Editing an antibody Fv against a nucleotidyl transferase domain protein

The target was a polymerase nucleotidyl transferase domain-containing protein from Bacteroidota: MSKKEQILQLIKKVVDKNAPDSEVYLYGSQARGNAKKLSDWDLLILLNSANVSFDFETKFMDEFYELELKTGEIFSPLIYSKNDWNSNYSITPLYENIQKEGIRLK

The starting Fv had a heavy chain (HC) and a light chain (LC), each numbered sequentially: VH: QITLKESGPTLVKPTQTLTLTCTVSGFSLTEYGVNWIRQPPGKALEWLGVIYDEGETNYNAAFMSRLTITKDNSKNQVVLTMNNMDPVDTATYYCARGLGVFSPNVLAYWGQGTLVTVSS VL: DIQMTQSPSSLSASVGDRVTITCKASQDIDFKLAWYQQKPGKAPKLLIYDASNRHTGVPDRFSGSGYGTDFTFTISSLQPEDIATYFCQQSFLGLATFGQGTKLEIK

Co-folded model of the target and the binder:
């Protein structure tokens, strides 16, 4: 696997551990293929559950922080329920950009 | 605009070493990986390996003992070297670029292929 | 390692028919499956990637679906120019493995 593919596998491990039934998309400069040094890995994580608890989100952020320390990469995860994302966010520029350029990881 | 072209066609004798050069244009070898694939006459496609943008390689386990892929980024060249050729290695050999930086083994752009014949 | 089995090995159909080809992976590959068309004497052409995404310029009659181990490729209305051999290919974890191919002929 390429270095970028190896980073994606580590991201998938964190997500599979915490939310095995989720959908995950990479977006932003990494997805476009024009990322610079120290560019964030912008991640959209869509949960099947109706609600995202503070404790659950904090656990995710802590594990991504540990992954940042291990890899030297910068991660920017966004976590929503899938229903909330598709119902309330479909009119946003972010939603449109992810539809155009997002890369599905799981 | 994106092109890949294999050298050849090539005739080699059994036990000899095959060397094929893939010349690329329309993209940088520092940004995209290049794969080698072969197809024996009338048979299925066989993936041989890939050299990534950062220079690391990954090979099909069936060929890794006699296969080397190298590149020269400044010359836009990727080189396949395969030792100890046998008549069963007779095939059309292709080089191909991946679809994107996260899909280096999804083969979106192919060369025309080059026939390699291994016979006495 | 990962083996890919296509069914059927050959297929004959009429113009306008719906054609279905299946591909089975020996282990879970998520959605990391591509479909290629190869016409006689030509290099393969990428049609579908990530199980269901059409590559740029690929006609709407070509589609794919599946997840895990079982994948399906469909031509909704067969055209004369669709005579080819079709290959599935997994790209899970930095490897690539092709199926044995399906030769499609028109009656």
């Amino acid at each position: 696997m390429s270095k970028k593919e190896q980073i994606l596998q580590l991201i998938k491990k964190v997500v599979d551990k915490n939310a095995p039934d989720s959908e995950v998309y990479l977006y932003g400069s990494q997805a476009r293929g024009n990322a610079k040094k120290l560019s964030d890995w912008d991640l959209l994580i869509l949960l099947n559950s109706a609600n995202v608890s503070f404790d659950f989100e904090t656990k995710f952020m802590d594990e991504f922080y540990e992954l940042e320390l291990k890899t030297g990469e910068i991660f920017s995860p966004l976590i929503y329920s899938k229903n909330d994302w598709n119902s309330n966010y479909s009119i946003t520029p972010l939603y449109e950009n992810i539809q155009k350029e997002g890369i599905r990881l799981k | 605009q994106i092109t890949l072209k294999e050298s050849g066609p090539t005739l080699v004798k059994p036990t000899q070493t095959l060397t094929l050069t893939c010349t690329v244009s329309g993209f940088s070898l520092t940004e995209y990986g290049v794969n080698w694939i072969r197809q024996p006459p009338g048979k299925a496609l066989e993936w041989l390996g890939v050299i990534y943008d950062e220079g690391e390689t990954n090979y099909n386990a069936a060929f890794m003992s006699r296969l080397t892929i190298t590149k020269d980024n400044s010359k836009n060249q990727v080189v396949l070297t395969m030792n100890n050729m046998d008549p069963v290695d007779t095939a059309t050999y292709y080089c191909a670029r991946g679809l994107g930086v996260f899909s280096p083994n999804v083969l979106a752009y192919w060369g025309q292929g080059t026939l390699v014949t291994v016979s006495s | 390692d990962i083996q890919m089995t296509q069914s059927p090995s050959s297929l004959s159909a009429s113009v306008g028919d719906r054609v279905t080809i299946t591909c089975k992976a020996s282990q879970d590959i998520d959605f990391k499956l591509a479909w290629y068309q190869q016409k006689p004497g030509k290099a393969p052409k990428l049609l579908i990637y990530d199980a269901s995404n059409r590559h740029t310029g690929v006609p709407d009659r070509f589609s794919g679906s599946g997840y895990g181990t079982d994948f399906t490729f469909t031509i909704s209305s067969l055209q004369p120019e669709d005579i080819a051999t079709y290959f599935c290919q997994q790209s899970f974890l930095g490897l690539a493995t092709f199926g044995q191919g399906t030769k499609l002929e028109i009656k």

Nothing was measured in a laboratory; every structure and every effect described here was a computed prediction.

Mutant 1. With methionine in place of HC Phe102 and leucine in place of LC Phe31, predicted binding was worse than that of the starting design. The edits exchanged aromatic rings in CDR-H3 and CDR-L1 for non-aromatic hydrophobic side chains. Neither design could be placed reliably on the target, so contacts offered no explanation.

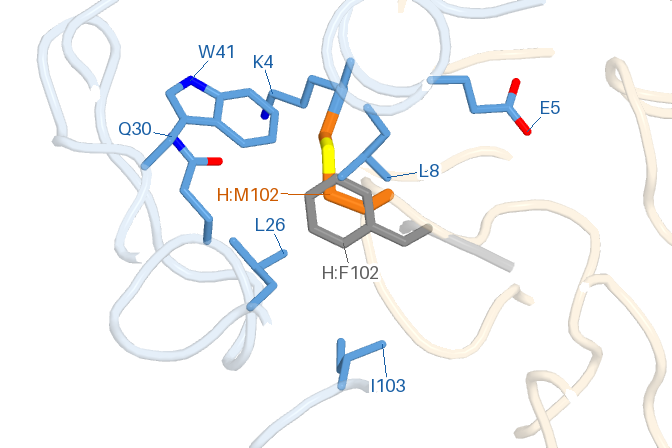
Methionine in place of HC Phe102 is shown near target Lys4, Leu8, Leu26, Trp41 and Ile103, with the old side chain gray, the new one orange and target residues blue. The close-ups each come from a single predicted structure, whose polar contacts are dashed; the description keeps to bonds found in a majority of the models.

Mutant 2. Isoleucine in place of HC Tyr52, together with valine in place of LC Phe31, seemed to hurt binding in the prediction. Smaller, branched side chains replaced rings in CDR-H2 and CDR-L1. The binding geometry remained uncertain, and the effects of the two edits could not be separated.

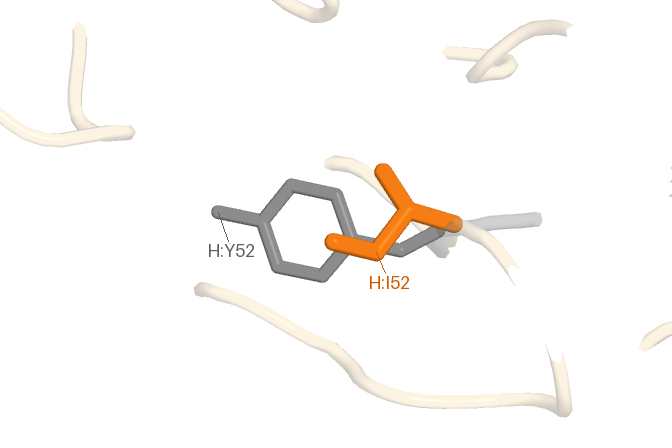
Isoleucine in place of HC Tyr52 is shown with the old binder laid onto the new pose and no target residue near enough to draw.

Mutant 3. The change to methionine in place of HC Tyr52 was predicted to hurt binding. Methionine kept hydrophobic character at this CDR-H2 position but lacked tyrosine's rigid ring and hydroxyl. Without a dependable complex, the decline could not be traced to a contact.

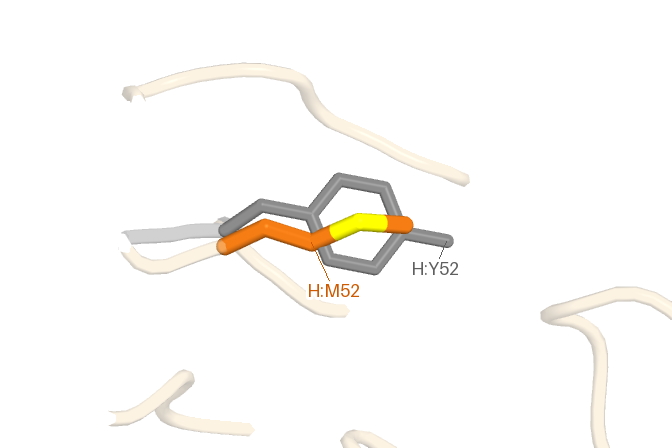
Methionine in place of HC Tyr52 is shown with the old binder overlaid on the new pose and no target residue within drawing range.

Mutant 4. With aspartate in place of LC Phe31, computed binding was weaker than that of the starting design. A short, negatively charged side chain replaced a large nonpolar one in CDR-L1. How either faced the target was unresolved.

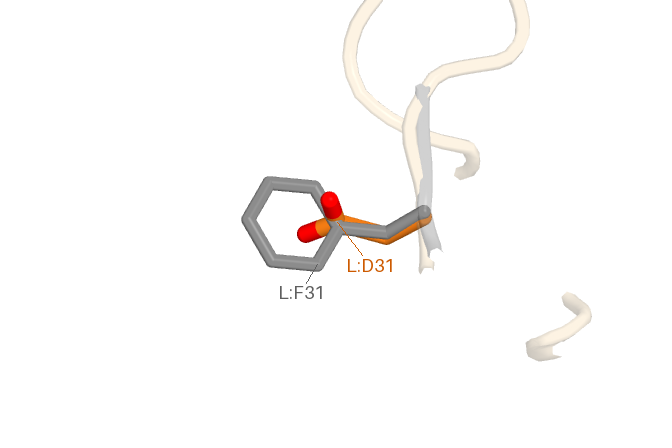
Aspartate in place of LC Phe31 is shown with the old binder laid onto the new pose and no target residue close enough to include.

Mutant 5. Glutamine in place of HC Tyr52 appeared to weaken predicted binding. Its amide could still form hydrogen bonds, so the result hinted that polarity alone was no substitute for tyrosine. The Fv again had no trustworthy placement against which to check that idea.

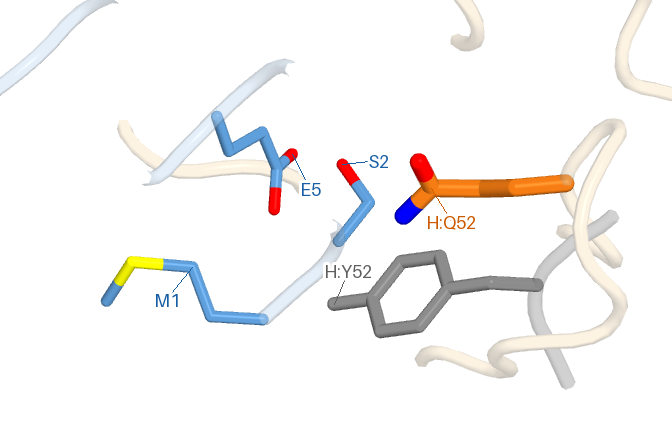
Glutamine in place of HC Tyr52 is shown with target Met1, Ser2 and Glu5.

Mutant 6. Putting valine in place of HC Phe102 and proline in place of LC Leu93 hurt modelled binding. Valine reduced the bulk of CDR-H3, while proline restricted the backbone of CDR-L3. Either could have been responsible, and the structure was too uncertain to say more.

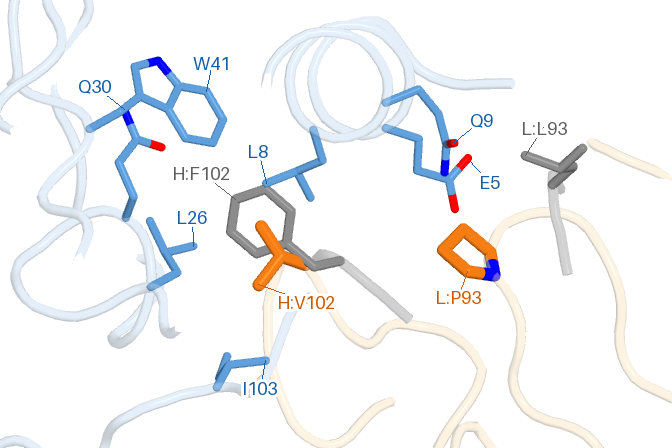
Valine in place of HC Phe102 and proline in place of LC Leu93 are shown with target residues including Leu8, Gln9, Leu26, Trp41 and Ile103.

Mutant 7. With proline in place of HC Phe102, binding was predicted to be worse than that of the starting design. Proline removed both the aromatic ring and a backbone hydrogen-bond donor, and may have reshaped CDR-H3. No reliable contacts were available to distinguish these possibilities.

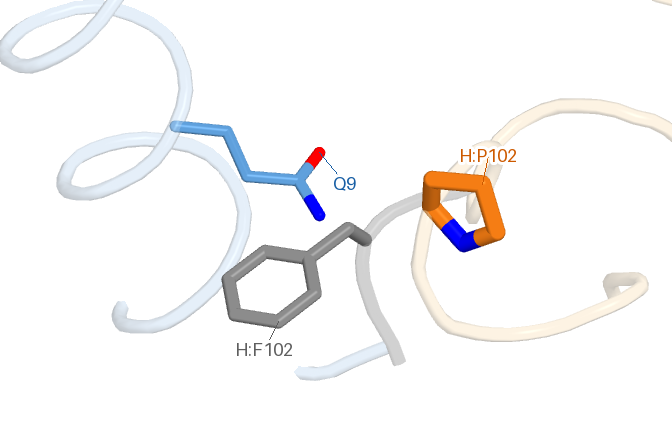
Proline in place of HC Phe102 is shown near target Gln9, with the old binder laid onto the new pose.

Mutant 8. Phenylalanine in place of HC Tyr52 and aspartate in place of HC Glu56 together seemed to hurt computed binding. Both CDR-H2 edits were conservative, one removing a hydroxyl and the other shortening an acidic side chain. The unsettled geometry gave no reason for the decline, and the starting Fv remained the best design so far.

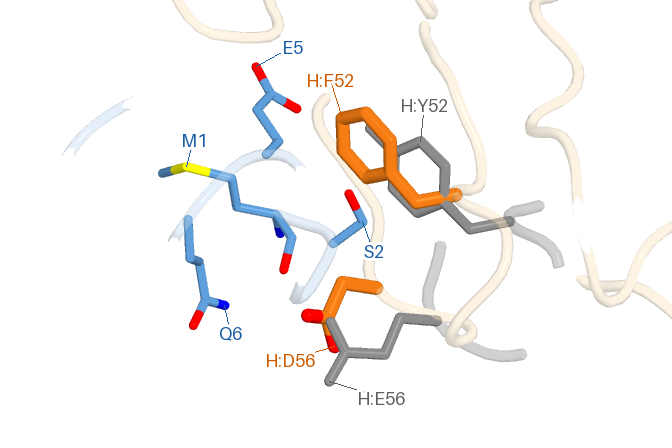
Phenylalanine in place of HC Tyr52 and aspartate in place of HC Glu56 are shown with target Met1, Ser2, Glu5 and Gln6.

Mutant 9. The change to tyrosine in place of HC Ser103 was predicted to help binding greatly. For the first time the Fv took up a credible position on the target, with the new CDR-H3 ring resting against target Ile103. Serine offered little surface to an isoleucine, whereas the broad face of tyrosine could cover it, which plausibly helped anchor the loop. The edit was kept, and this mutant became the best design so far.

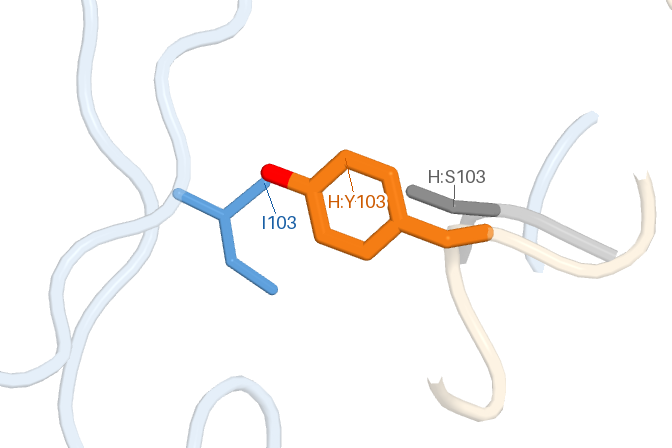
Tyrosine in place of HC Ser103 is shown with target Ile103.

Mutant 10. With arginine in place of LC Asn53, predicted binding was better than that of the best design so far. Asparagine at this CDR-L2 position had made no consistent contact, but arginine formed a hydrogen bond to the backbone of target Gly102. Its greater length probably brought a donor within reach of a carbonyl oxygen. The arginine was carried forward alongside HC Tyr103.

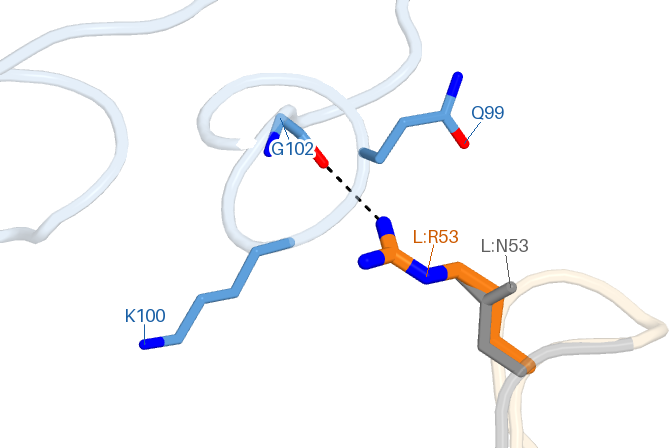
Arginine in place of LC Asn53 is shown with target Gln99, Lys100 and Gly102.

Mutant 11. Glutamine in place of HC Phe102 appeared to damage modelled binding severely. In the best design so far, this CDR-H3 ring nestled among target Lys4, Leu8, Leu26, Trp41 and Ile103; with glutamine, the Fv no longer had a reliable placement. That largely nonpolar pocket probably suited a flat hydrophobic ring much better than an amide. The earlier declines with proline and, in paired edits, methionine and valine were consistent with this reading. Phenylalanine was retained.

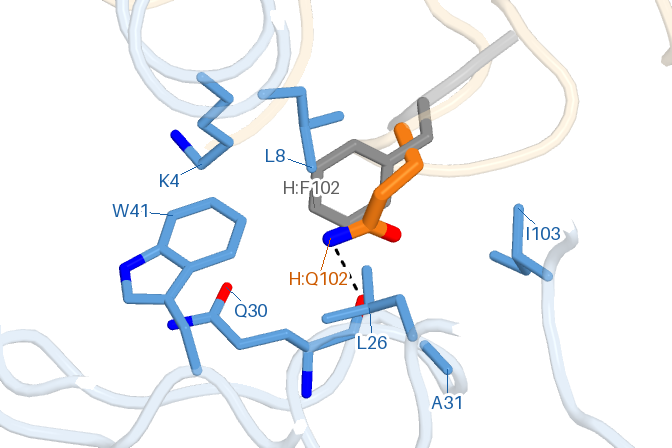
Glutamine in place of HC Phe102 is shown with target residues including Lys4, Leu8, Leu26, Trp41 and Ile103.

Mutant 12. Putting glutamate in place of both LC Asp30 and LC His55 helped predicted binding. In CDR-L1, glutamate preserved the salt bridge that aspartate had made with target Lys12. In CDR-L2, neither residue at position 55 touched the target consistently. The longer acid at position 30 might have eased the salt bridge's geometry, or the added negative charge at 55 might have suited a lysine-rich site. The contacts did not show which edit mattered, and both were carried forward.

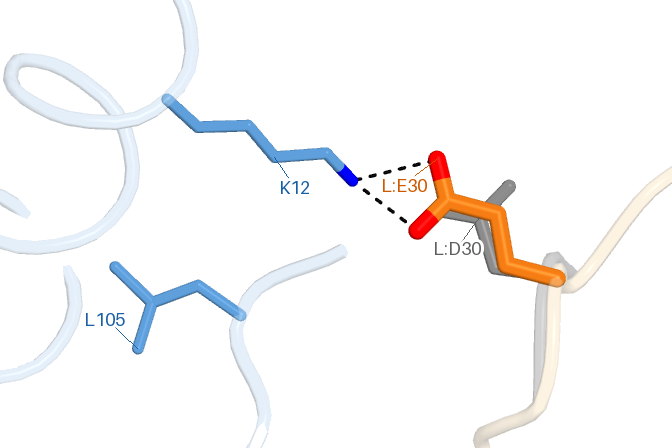
Glutamate in place of LC Asp30 is shown with target Lys12 and Leu105.

Mutant 13. With glutamine in place of LC Phe31, computed binding was far worse than that of the best design so far. The CDR-L1 ring had lain along Arg104, Leu105 and Lys106 in the target's last strand. Glutamine exchanged that packing for a hydrogen bond to the backbone of target Arg104. The bond apparently could not repay the loss of broad contact with the leucine and the hydrocarbon portions of its neighbours. The edit was discarded.

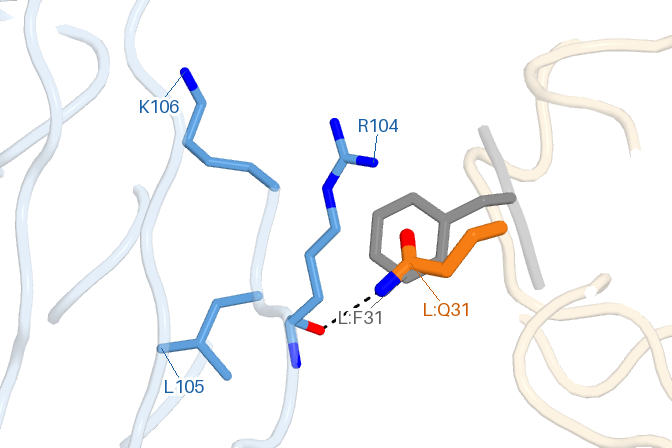
Glutamine in place of LC Phe31 is shown with target Arg104, Leu105 and Lys106.

Mutant 14. Phenylalanine in place of HC Tyr52, combined with arginine in place of LC Phe31, seemed to hurt predicted binding greatly. HC Tyr52 had pressed against target Met1 and Ser2 and hydrogen-bonded to the Met1 backbone, while LC Phe31 had covered the target's last strand. The mutant could not be positioned with confidence. Losing the hydroxyl may have contributed, as may bringing a positive charge near target Arg104 and Lys106, but neither edit was tested alone. Neither was kept.

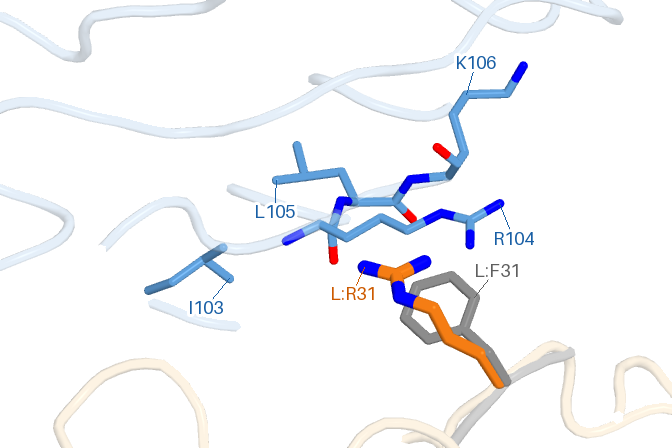
Arginine in place of LC Phe31 is shown with target Ile103, Arg104, Leu105 and Lys106, the mutant being laid onto the earlier design's pose.

Mutant 15. The change to aspartate in place of LC Leu93 was predicted to hurt binding severely. Leucine in CDR-L3 had rested against target Met1 and Gln9, whereas aspartate found no lasting partner. The hydrogen bond from HC Glu54 to the backbone of target Lys3 also disappeared. A short, charged side chain was probably a poor match for the methionine, and the disturbance seemed to extend across the interface. Leucine was retained.

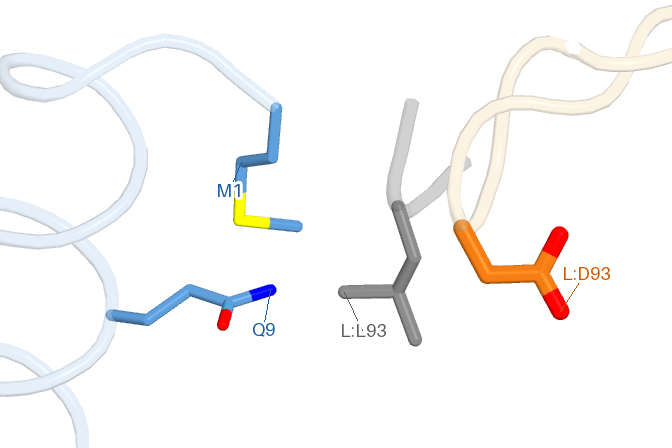
Aspartate in place of LC Leu93 is shown with target Met1 and Gln9.

Mutant 16. With alanine in place of HC Glu54 and valine in place of LC Arg53, modelled binding was much worse than that of the best design so far. Alanine in CDR-H2 still touched target Lys3 but lost glutamate's hydrogen bond to its backbone. Valine in CDR-L2 made no stable contact, where arginine had by now bonded to the backbones of both target Lys100 and Gly102. Elsewhere, HC Tyr52 lost its bond to target Met1, and LC Leu93 came away from target Met1 and Gln9. HC Asp53 gained packing against target Ser2 and Lys3 and a bond to the Lys3 backbone, evidently without making up the difference. Removing polar anchors from both chains may have shifted the Fv, although the cost could not be divided between the edits. Both were discarded.

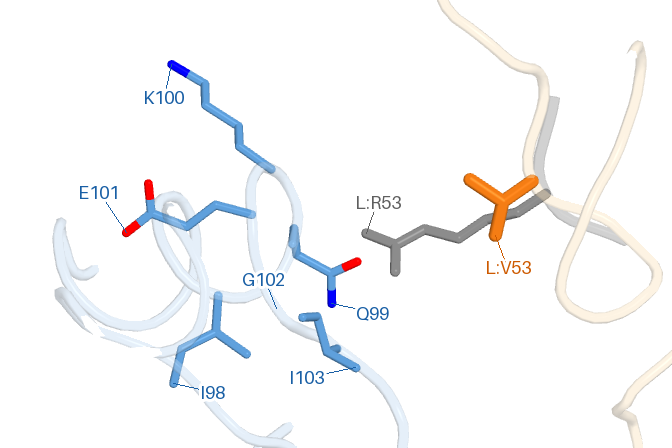
Valine in place of LC Arg53 is shown with target residues Ile98 through Ile103, including Lys100 and Gly102.

Mutant 17. Asparagine in place of HC Tyr52 appeared to weaken predicted binding greatly. The shorter CDR-H2 side chain kept neither the packing against target Met1 and Ser2 nor the bond to the Met1 backbone. HC Glu54 also lost its bond to target Lys3, and HC Val101 and Pro104 parted from target Lys4 and Glu5, respectively. Tyrosine's bulk and hydroxyl probably held the target's N-terminus against the HC loops, a reading consistent with every replacement tried here. The edit was not kept.

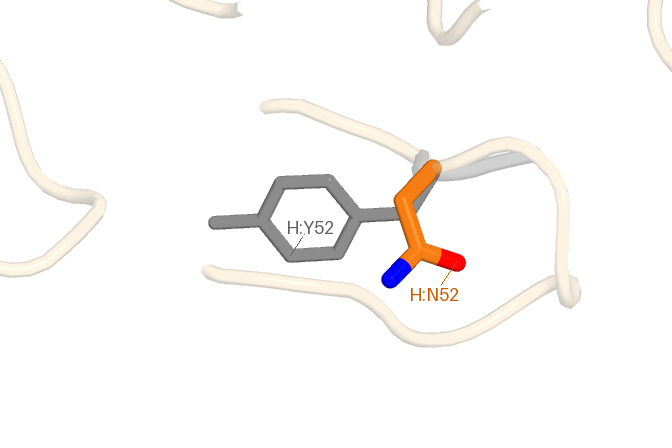
Asparagine in place of HC Tyr52 is shown with the old binder laid onto the new pose and no target residue near enough to draw.

The best design overall was mutant 12, which carried tyrosine in place of HC Ser103, arginine in place of LC Asn53, and glutamate in place of both LC Asp30 and LC His55. It was predicted to bind far better than the starting Fv, and its interface was modelled with moderate confidence.

Its sequence was: VH: QITLKESGPTLVKPTQTLTLTCTVSGFSLTEYGVNWIRQPPGKALEWLGVIYDEGETNYNAAFMSRLTITKDNSKNQVVLTMNNMDPVDTATYYCARGLGVFYPNVLAYWGQGTLVTVSS VL: DIQMTQSPSSLSASVGDRVTITCKASQDIEFKLAWYQQKPGKAPKLLIYDASRRETGVPDRFSGSGYGTDFTFTISSLQPEDIATYFCQQSFLGLATFGQGTKLEIK

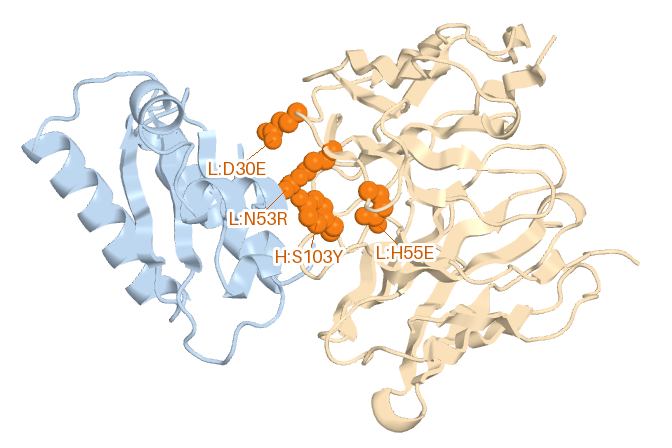
The whole final complex is shown with the target pale blue, the binder pale orange and the side chains that differ from the start as orange spheres.

Against this target, the predictions favored aromatic side chains at four positions. HC Phe102 occupied the pocket around target Leu8, Leu26 and Trp41, and HC Tyr103, the source of the largest gain, covered target Ile103. LC Phe31 lay along target Arg104 to Lys106, while HC Tyr52 supplied packing and a hydrogen bond at the target's N-terminus. Nonpolar HC Val101, HC Pro104 and LC Leu93 added contacts with the target's N-terminal stretch.

Around these, the predictions favored long polar side chains: arginine at LC 53 to reach the backbone of target Lys100 and Gly102, and, on the weaker evidence of paired edits, an acid at LC 30 facing target Lys12 and glutamate at HC 54 facing the backbone of target Lys3. They weighed against smaller or polar replacements for the aromatic rings, even where a new hydrogen bond formed, against proline at HC 102 or aspartate at LC 93, and against trimming HC Glu54 and LC Arg53 together to small nonpolar residues.